# Mutating a minibinder against Bacteroidales dihydrofolate reductase

The target was dihydrofolate reductase from Bacteroidales.

Target sequence: MKISIIVAMAENGAIGFRNQLLYHIPEDLKRFKALTIGHTVVMGRNTYLSLPNGALPQRRNIVLSRTIKNITGCDVYVSLEEALHSCSEGEEVFIIGGEKVYRQAIPMVQRIYLTLIKRAPLQADAFFPKISIQQWDMSIKEERDGYSFIQYDRK

Starting minibinder: MSEAAELARAFFRAFEAKYGSKINPEARKRSKELYEEDLKALEEGEDPEAILNLFALALMAFGDDPELDEIFDRLKKVIESN

The two are predicted to dock like this:
């Protein structure tokens, strides 16, 4: 089993404000779908509640919650550990947010698919932990105007 | 009717026509209610980013649709130029 993070963030680590995306980049939205389709995605309760159309189609949706028991189109677990135990050994599992889930997942993740946005937001209330070059190799970097797609692999 | 509101209606109409039947009925109803709230906010000049977020999440879920992509890009430009 391979555990990966997919995240879009500003240079200061900002990833969200009031449960909304900070940036709306069409190429990034397509990239997210292309990477995650056919795979398992894991998210926190607030990230799930932010999805206006419910579970993401053509992906196994796992939601972490201690309070919600059942969600149509999703598997619900109380912890990240339990959720990961439900996954097959040969699959890639994508952690898609929010901040608490990213923090819990980082010690066990092999790859980070990062969209780095070269513009600080005016306001943010959710942040991604610092990515240390001591622990991560940058294996791919694709420059765009105002953002970059970066792949980090754990050393 | 503002250009932004016309583009938002065009997006939602096209999205519903293509993907509406592929959404769980309860989620589809909630999505329409959010759209109506966000469109009203856009028309009143209050919180125009809300409808961009709603449509971005739709593209993240269903995406790679040239018609929806074009409408989204135009809407984003109109909203951000104000």
């Amino acid at each position: 089993m391979k555990i990966s993070i997919i995240v879009a963030m500003a240079e200061n680590g900002a990833i969200g404000f009031r449960n909304q995306l900070l940036y709306h980049i069409p190429e990034d939205l397509k990239r997210f779908k292309a990477l995650t389709i056919g795979h398992t995605v894991v998210m926190g309760r607030n990230t799930y509640l932010s999805l206006p159309n419910g579970a993401l189609p053509q992906r196994r949706n796992i939601v972490l919650s201690r309070t919600i028991k059942n969600i149509t189109g999703c598997d619900v677990y109380v912890s990240l550990e339990e959720a990961l135990h439900s996954c097959s050994e040969g699959e890639e599992v994508f952690i898609i947010g929010g901040e608490k889930v990213y923090r819990q997942a980082i010690p066990m993740v092999q790859r980070i698919y990062l969209t780095l946005i070269k513009r600080a937001p005016l306001q943010a209330d959710a942040f991604f932990p610092k990515i240390s070059i001591q622990q991560w190799d940058m294996s791919i970097k694709e420059e765009r105007d105002g953002y970059s797609f970066i792949q980090y692999d754990r050393k | 009717m503002s250009e932004a509101a016309e583009l938002a209606r065009a997006f939602f109409r096209a999205f519903e026509a293509k993907y509406g039947s592929k959404i769980n009925p309860e989620a589809r109803k909630r999505s329409k209610e959010l759209y109506e709230e966000d469109l009203k906010a856009l028309e009143e000049g209050e919180d125009p980013e809300a409808i961009l977020n709603l449509f971005a999440l739709a593209l993240m879920a269903f995406g790679d649709d040239p018609e929806l992509d074009e409408i989204f890009d135009r809407l984003k430009k109109v909203i951000e130029s104000n």

All structures and binding effects described here were computed, not measured.

## 1. M60Y+F62D

In the starting binder, the first reference, Met60 lay against the target's Leu29 and Phe32. Binder Phe62 touched target Asn53 and Pro57, and its backbone hydrogen-bonded to target Lys33. Relative to the reference, M60Y+F62D was predicted to strongly disfavor complex formation. The mutant could not be placed reliably. Both mutations put polar groups at largely nonpolar contacts, so either could have been responsible.

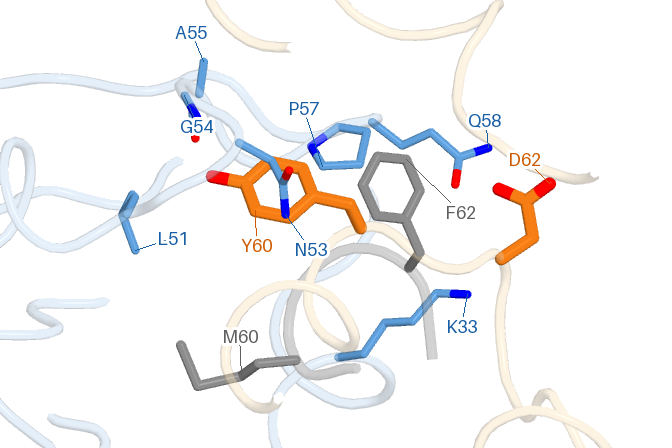
M60Y+F62D laid onto the earlier pose near target Lys33, Asn53 and Pro57, with old side chains gray, new ones orange and target residues blue. Dashes in these pictures mark polar contacts in a single prediction; a bond that most other predictions lack is treated as absent in the text.

## 2. R30I

Binder Arg30, in helix 2, hydrogen-bonded to the backbone of target Leu51. The binder with R30I was expected to bind far less avidly than the reference. No dependable binding mode emerged. Isoleucine has neither arginine's reach nor its hydrogen-bond donors, which suggested that this link to the target loop was an important anchor.

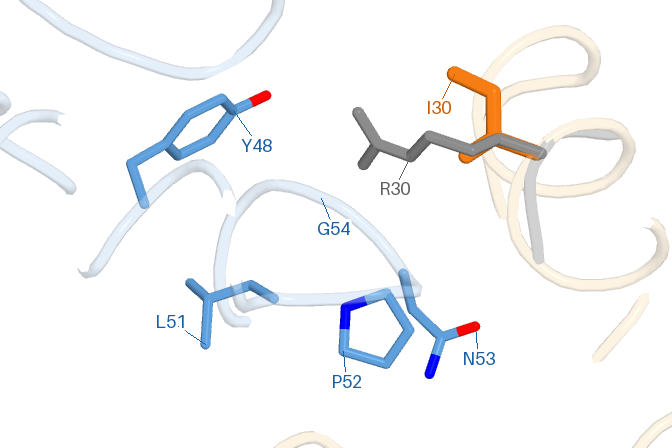
R30I laid onto the earlier pose, beside target Leu51, Pro52 and Asn53.

## 3. L57F

Binder Leu57, in helix 3, rested against target Leu21 and Pro52. L57F left predicted binding about unchanged and was not kept. The phenylalanine retained those partners and also reached target Leu51. Apparently there was room for a ring, but little reward for extra hydrophobic bulk.

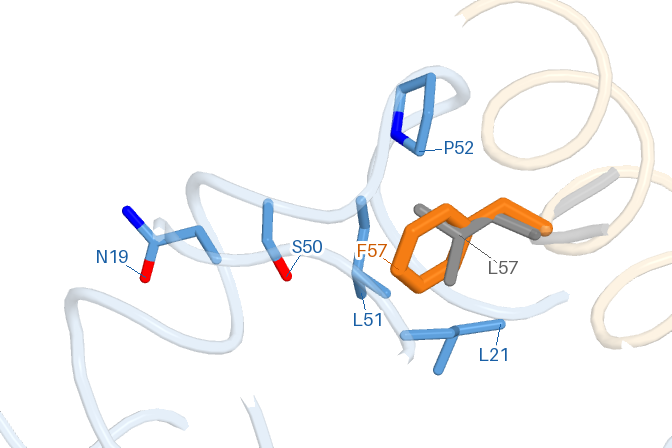
L57F with target Leu21, Leu51 and Pro52.

## 4. E49N

Binder Glu49, in helix 3, only grazed target His24. As a result of E49N, predicted affinity was gained, and this mutant became the reference. Asn49 was just as marginal to His24, although binder Phe72 now reached target Leu29. Removing a negative charge may have helped, but the local contacts did not explain the gain.

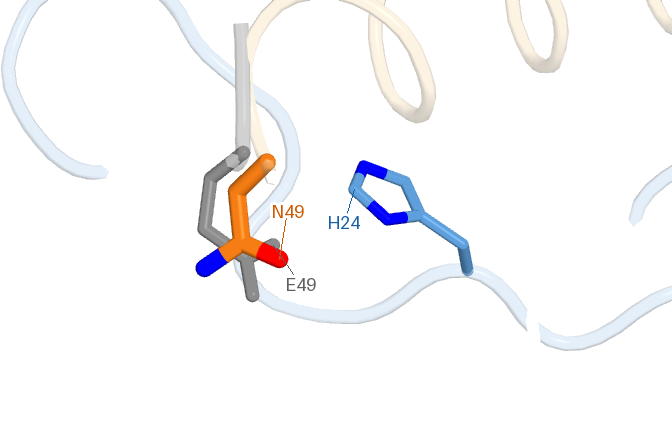
E49N beside target His24.

## 5. N53D+L57K

Binder Asn53 touched target Gln20 and hydrogen-bonded to the backbone of target Leu21, while binder Leu57 sat against Leu21 and Pro52. N53D+L57K made modelled binding stronger, and both mutations were carried forward.

Asp53 kept the asparagine's contacts and added a hydrogen bond to target His24. Lys57 preserved the leucine's contacts, leaned on target Ser50, and hydrogen-bonded to the backbones of target Asn19 and Ser50. Binder Asp69 lost some packing with target Lys30. Lysine plausibly suited the site because its hydrocarbon stem can stand in for leucine while its amine reaches backbone carbonyls, though the gain belonged to the pair.

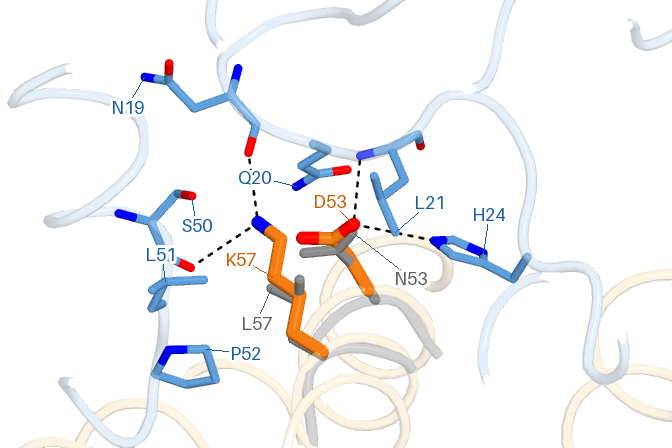
N53D+L57K among target Asn19, Gln20, Leu21, His24, Ser50 and Pro52.

## 6. D53A+F62L

Binder Asp53 engaged target Gln20, Leu21 and His24, and binder Phe62 met target Lys33, Asn53 and Pro57. Relative to the reference, D53A+F62L was predicted to disfavor the complex heavily and was dropped. Its placement on the target was uncertain. Alanine has no side-chain hydrogen bonding, and leucine offers proline no flat ring; either loss could have mattered.

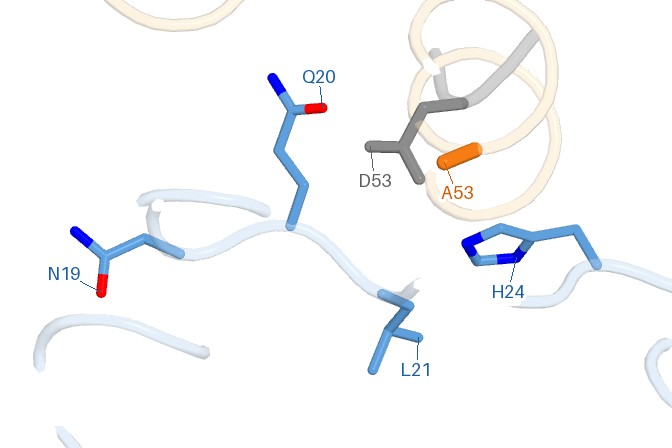
D53A near target Gln20, Leu21 and His24.

## 7. D47N

Binder Asp47, in the loop before helix 3, brushed target Gln20. The binder with D47N was expected to bind about as avidly as the reference, which stayed in place. Asn47 made no persistent contact with the target, so this position seemed peripheral and its charge dispensable.

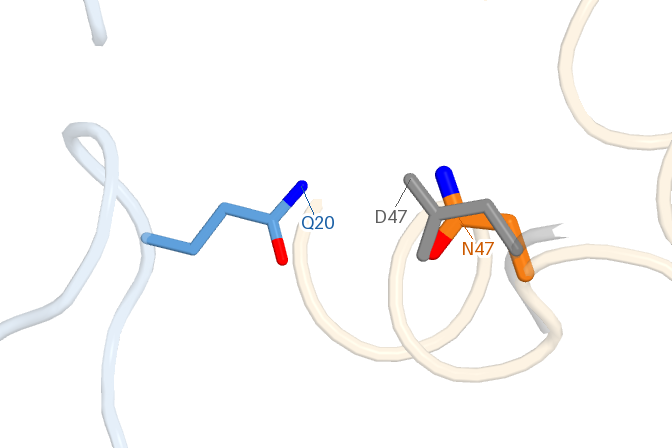
D47N beside target Gln20.

## 8. D53S

This mutant changed only binder Asp53, the partner of target Gln20, His24 and the Leu21 backbone. D53S weakened predicted binding and was set aside.

Ser53 held on to Gln20 and Leu21 but lost the hydrogen bond to His24. New hydrogen bonds from binder Asp47, Asn49 and Lys57, to target Gln20, His24 and Ser50 respectively, did not make up the difference. Serine was probably too short to bridge Leu21 and His24 as the carboxylate had.

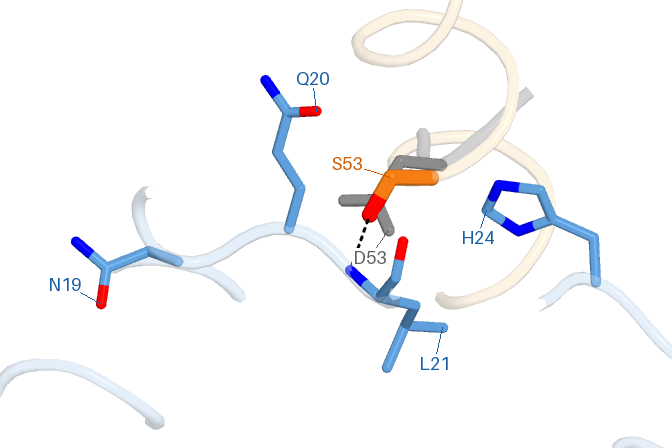
D53S with target Gln20, Leu21 and His24.

## 9. D53S+A56K

Here the same replacement of binder Asp53 was combined with a mutation of binder Ala56, which nestled against target His24 and Leu29. As a result of D53S+A56K, much predicted affinity was lost, and the reference stood. No credible complex was obtained. Since D53S alone had been milder, the lysine likely added damage, perhaps by crowding a space suited to a methyl group.

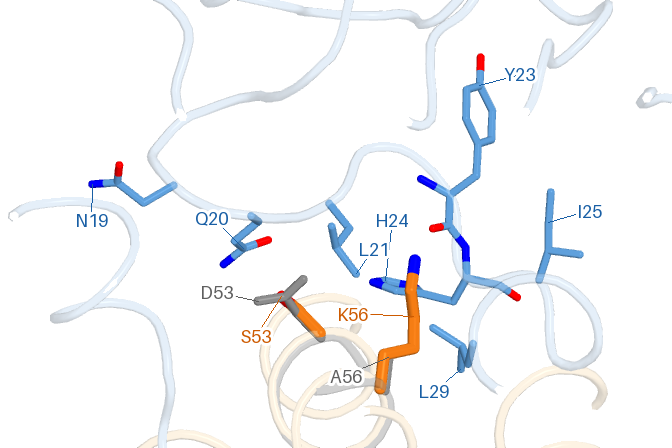
D53S+A56K laid onto the earlier pose, near target Leu21, His24 and Leu29.

## 10. G63D+D69Q

Binder Gly63, in the loop after helix 3, hydrogen-bonded through its backbone to target Lys33. Binder Asp69, in helix 4, formed a salt bridge with target Lys30. G63D+D69Q made computed binding much weaker and was discarded. The model gave no trustworthy arrangement. Glutamine cannot form the salt bridge, and aspartate may have strained a turn that needed glycine, but the effects could not be separated.

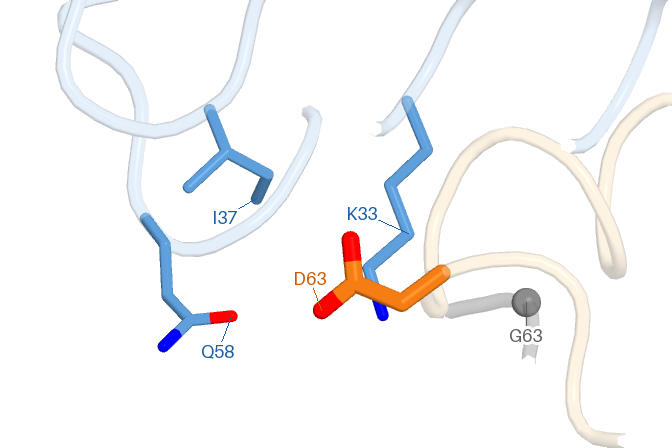
G63D laid onto the earlier pose, near target Lys33, Ile37 and Gln58.

## 11. L54D+F62Y

Binder Leu54 touched target Pro52, and binder Phe62 contacted target Asn53 and Pro57, with a backbone hydrogen bond to Lys33. Relative to the reference, L54D+F62Y was predicted to favor complex formation, and it became the new reference.

Asp54 still touched Pro52. Tyr62 stayed against Pro57 but gave up Asn53 and Lys33, while binder Lys57 gained a hydrogen bond to target Ser50. Tyrosine preserved an aromatic face for the proline, and Asp54 may have steadied Lys57 one helical turn away. Neither mutation was tested alone.

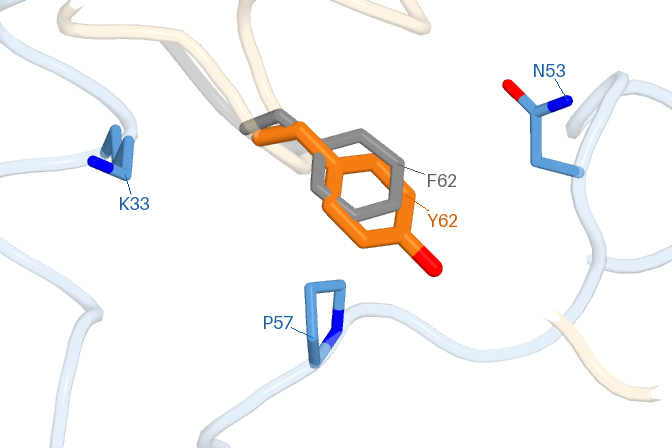
F62Y with target Lys33, Asn53 and Pro57.

## 12. N24D+L52N

Binder Asn24, in a loop, lightly touched target Thr72, and binder Leu52, in helix 3, lay against target His24. The binder with N24D+L52N was expected to bind much less avidly than the reference and was not retained.

The binder shifted on the target. Asp24 had no lasting contact, while binder Asn52, Phe55 and Leu59 met target Pro26, and the Leu59 backbone bonded to target Lys33. Binder Phe15 and Ser31 lost target Asn53, and binder Leu34 lost Pro52. One or both mutations apparently upset the seating of the whole binder.

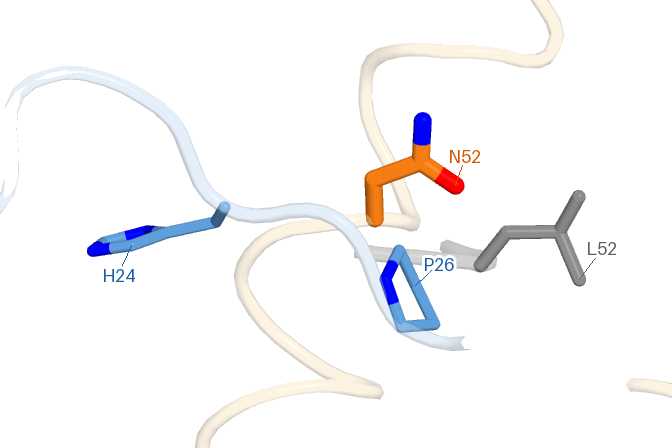
L52N with the old binder laid onto the new pose, beside target His24 and Pro26.

## 13. D53A+K57R

Binder Asp53 bridged target Leu21 and His24 alongside Gln20, and binder Lys57 engaged target Asn19, Leu21, Ser50 and Pro52. D53A+K57R greatly weakened predicted binding, so the reference was unchanged.

Ala53 merely skimmed Gln20 and His24. Arg57 kept Pro52 and the Ser50 backbone bond but lost Asn19 and Leu21. Binder Asn49, Ala56 and Phe72 also let go of target Gln20, His24 and Leu29, respectively. Alanine's missing hydrogen bonds and arginine's broader tip could both have loosened this region.

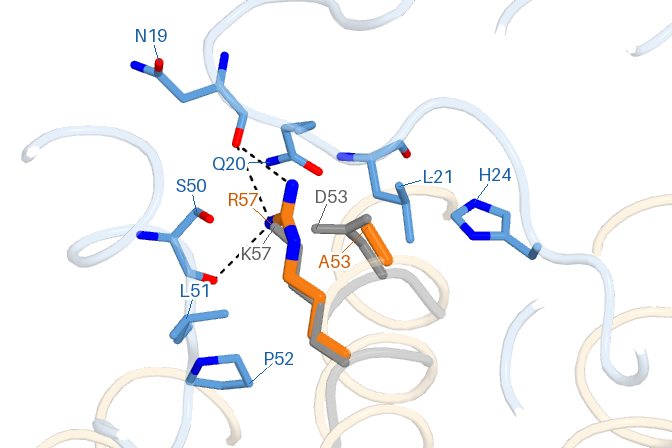
D53A+K57R among target Asn19, Gln20, Leu21, His24, Ser50 and Pro52.

## 14. L34I+F72K

Binder Leu34, in helix 2, leaned on target Pro52, and binder Phe72, in helix 4, covered target His24, Pro26 and Leu29. As a result of L34I+F72K, predicted affinity fell sharply, and the pair was rejected. The docking was too uncertain to interpret. A charge on this largely nonpolar patch, near target Lys30, was a plausible cause, though the branched isoleucine may have contributed.

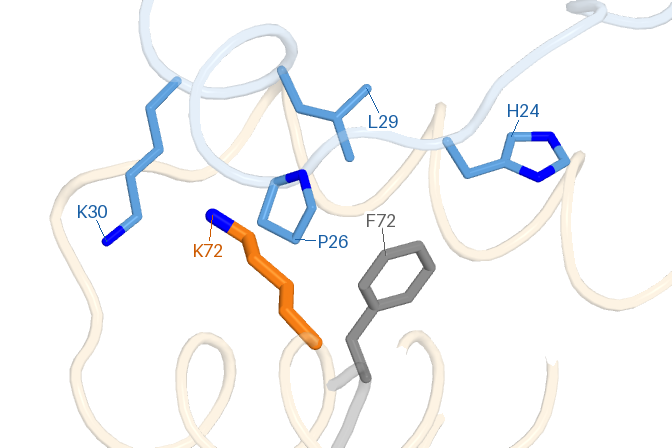
F72K laid onto the earlier pose, near target His24, Pro26, Leu29 and Lys30.

## 15. F15Y+D53E

Binder Phe15, in helix 1, touched target Asn53, while binder Asp53 held target Gln20, Leu21 and His24. F15Y+D53E made modelled binding far weaker and was not adopted. No convincing complex was found. Glutamate kept the charge but may have overshot aspartate's partners; the added hydroxyl at position 15 could equally have interfered.

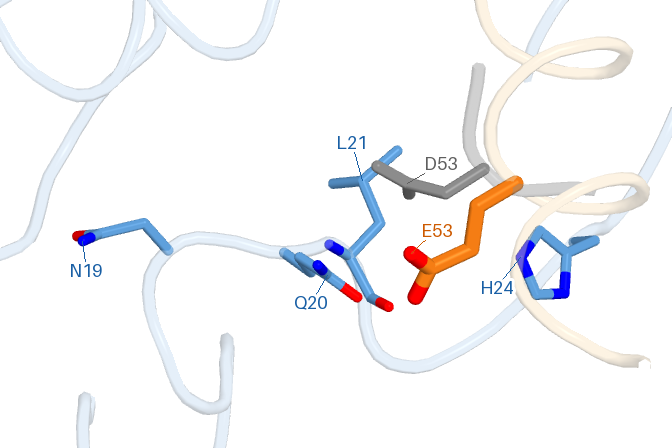
D53E near target Gln20, Leu21 and His24.

## 16. Y62T+F72T

Binder Tyr62 rested on target Pro57, and binder Phe72 on target His24, Pro26 and Leu29. Relative to the reference, Y62T+F72T was predicted to be much less favorable for complex formation and was dropped. The mutant had no well-defined position on the target. Each ring had covered a proline, and threonine was probably too small to do so at one or both sites.

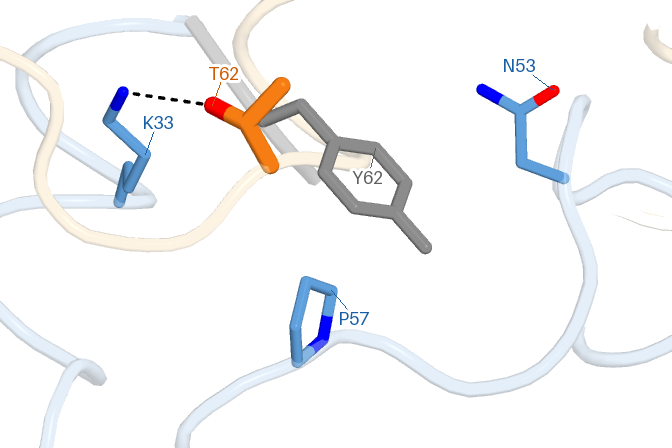
Y62T near target Lys33, Asn53 and Pro57.

## 17. A58T+A61G

In helix 3, binder Ala58 lay just within reach of target Pro52 and Asn53. Binder Ala61 touched target Pro57, and its backbone hydrogen-bonded to target Arg59. The binder with A58T+A61G was expected to bind more avidly than the reference and replaced it.

Thr58 settled against target Asn53 and hydrogen-bonded to it. Gly61 kept the Arg59 bond but no longer touched Pro57. Binder Asp69 and Asp73 gained packing with target Lys30 and Pro26, respectively. Meanwhile binder Ile23 left target Asn53, and binder Asn49 and Lys57 lost their bonds to target Gln20 and the Ser50 backbone. Threonine's hydroxyl suited the asparagine amide, and glycine may have allowed a closer fit, but their shares were unresolved.

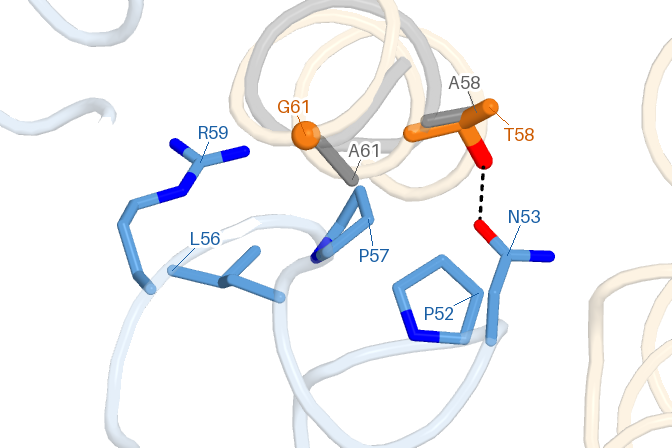
A58T+A61G with target Pro52, Asn53, Pro57 and Arg59.

## 18. F15L+N24E

Binder Phe15 touched target Asn53, and binder Asn24 touched target Thr72. F15L+N24E left predicted binding essentially unchanged and was not carried forward. Glu24 kept Thr72. Leu15 withdrew almost entirely from Asn53, but binder Ile23 regained that contact, perhaps compensating for the missing ring.

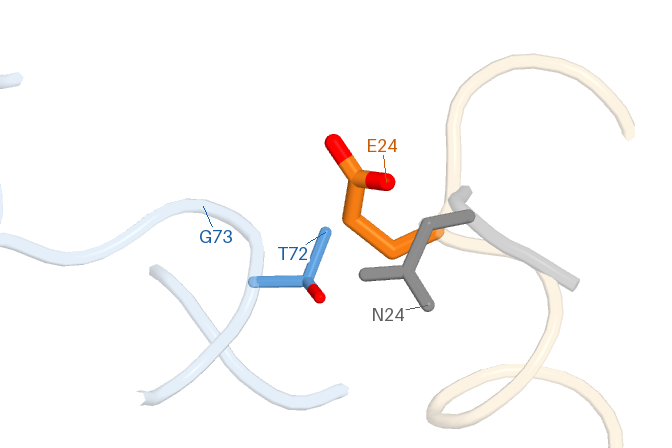
N24E beside target Thr72 and Gly73.

## 19. E43K+D73E

Binder Glu43, in helix 2, had no consistent target partner, and binder Asp73 touched target Pro26. With E43K+D73E, predicted affinity was neither appreciably gained nor lost, and the reference remained. Lys43 stayed clear of the target, and Glu73 still met Pro26. The charge reversal was probably too remote to matter, and the other mutation too conservative.

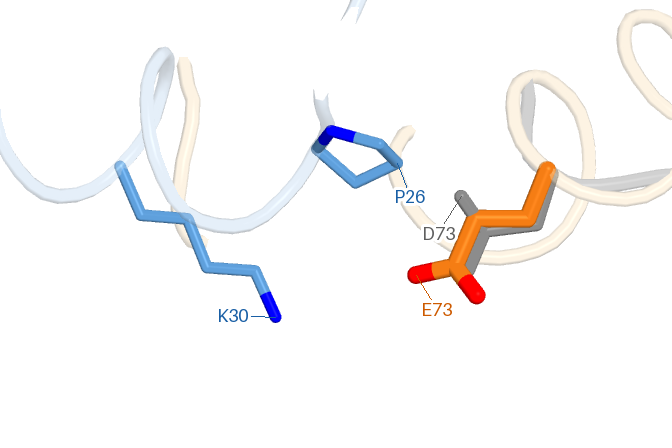
D73E with target Pro26 and Lys30.

## What the target wants from a binder

The best design was mutant 17, which carried E49N+N53D+L54D+L57K+A58T+A61G+F62Y. Its interface was modelled with confidence, and its predicted binding was far better than that of the starting binder.

Final sequence: MSEAAELARAFFRAFEAKYGSKINPEARKRSKELYEEDLKALEEGEDPNAILDDFAKTLMGYGDDPELDEIFDRLKKVIESN

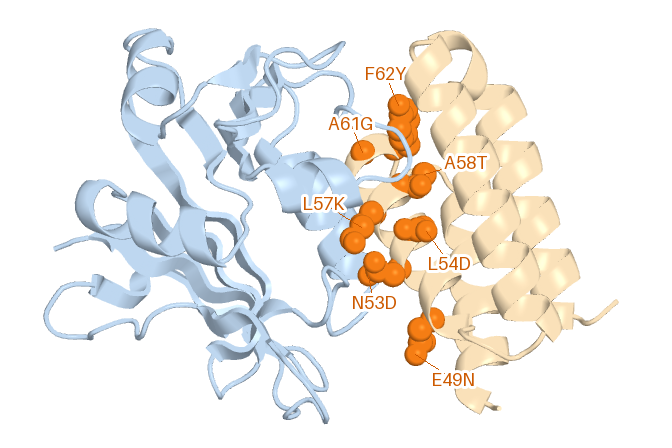
The final complex, with the target pale blue, the binder pale orange and side chains that differ from the start as orange spheres.

The predictions favored a binder whose helix 3 carried most of the interface, with polar side chains matched to the target's loops. Binder Asp53 bridged the target's Leu21 backbone and His24, Lys57 reached the Asn19 backbone, and Thr58 paired with target Asn53. From helix 2, binder Arg30 held the backbone of target Leu49 and Leu51. Single mutations supported arginine at 30, aspartate at 53 and, for less obvious reasons, asparagine over glutamate at 49.

The remaining preferences rested on contacts and paired mutations. The favored designs kept aromatic rings at binder positions 62 and 72, against target Pro57 and Pro26, and nonpolar Ala56, Leu59 and Met60 around target Leu29. Binder Gly61 and Gly63 offered their backbones to target Arg59 and Lys33, and binder Asp69 complemented target Lys30.

The predictions argued against shortening binder residue 53, replacing Arg30 with a hydrophobic residue or putting a long charged side chain at 56, and more tentatively against lengthening 53 or removing either ring. Extra hydrophobic bulk at 57 brought no predicted benefit, nor did the changes tried at the peripheral positions 43, 47 and 73.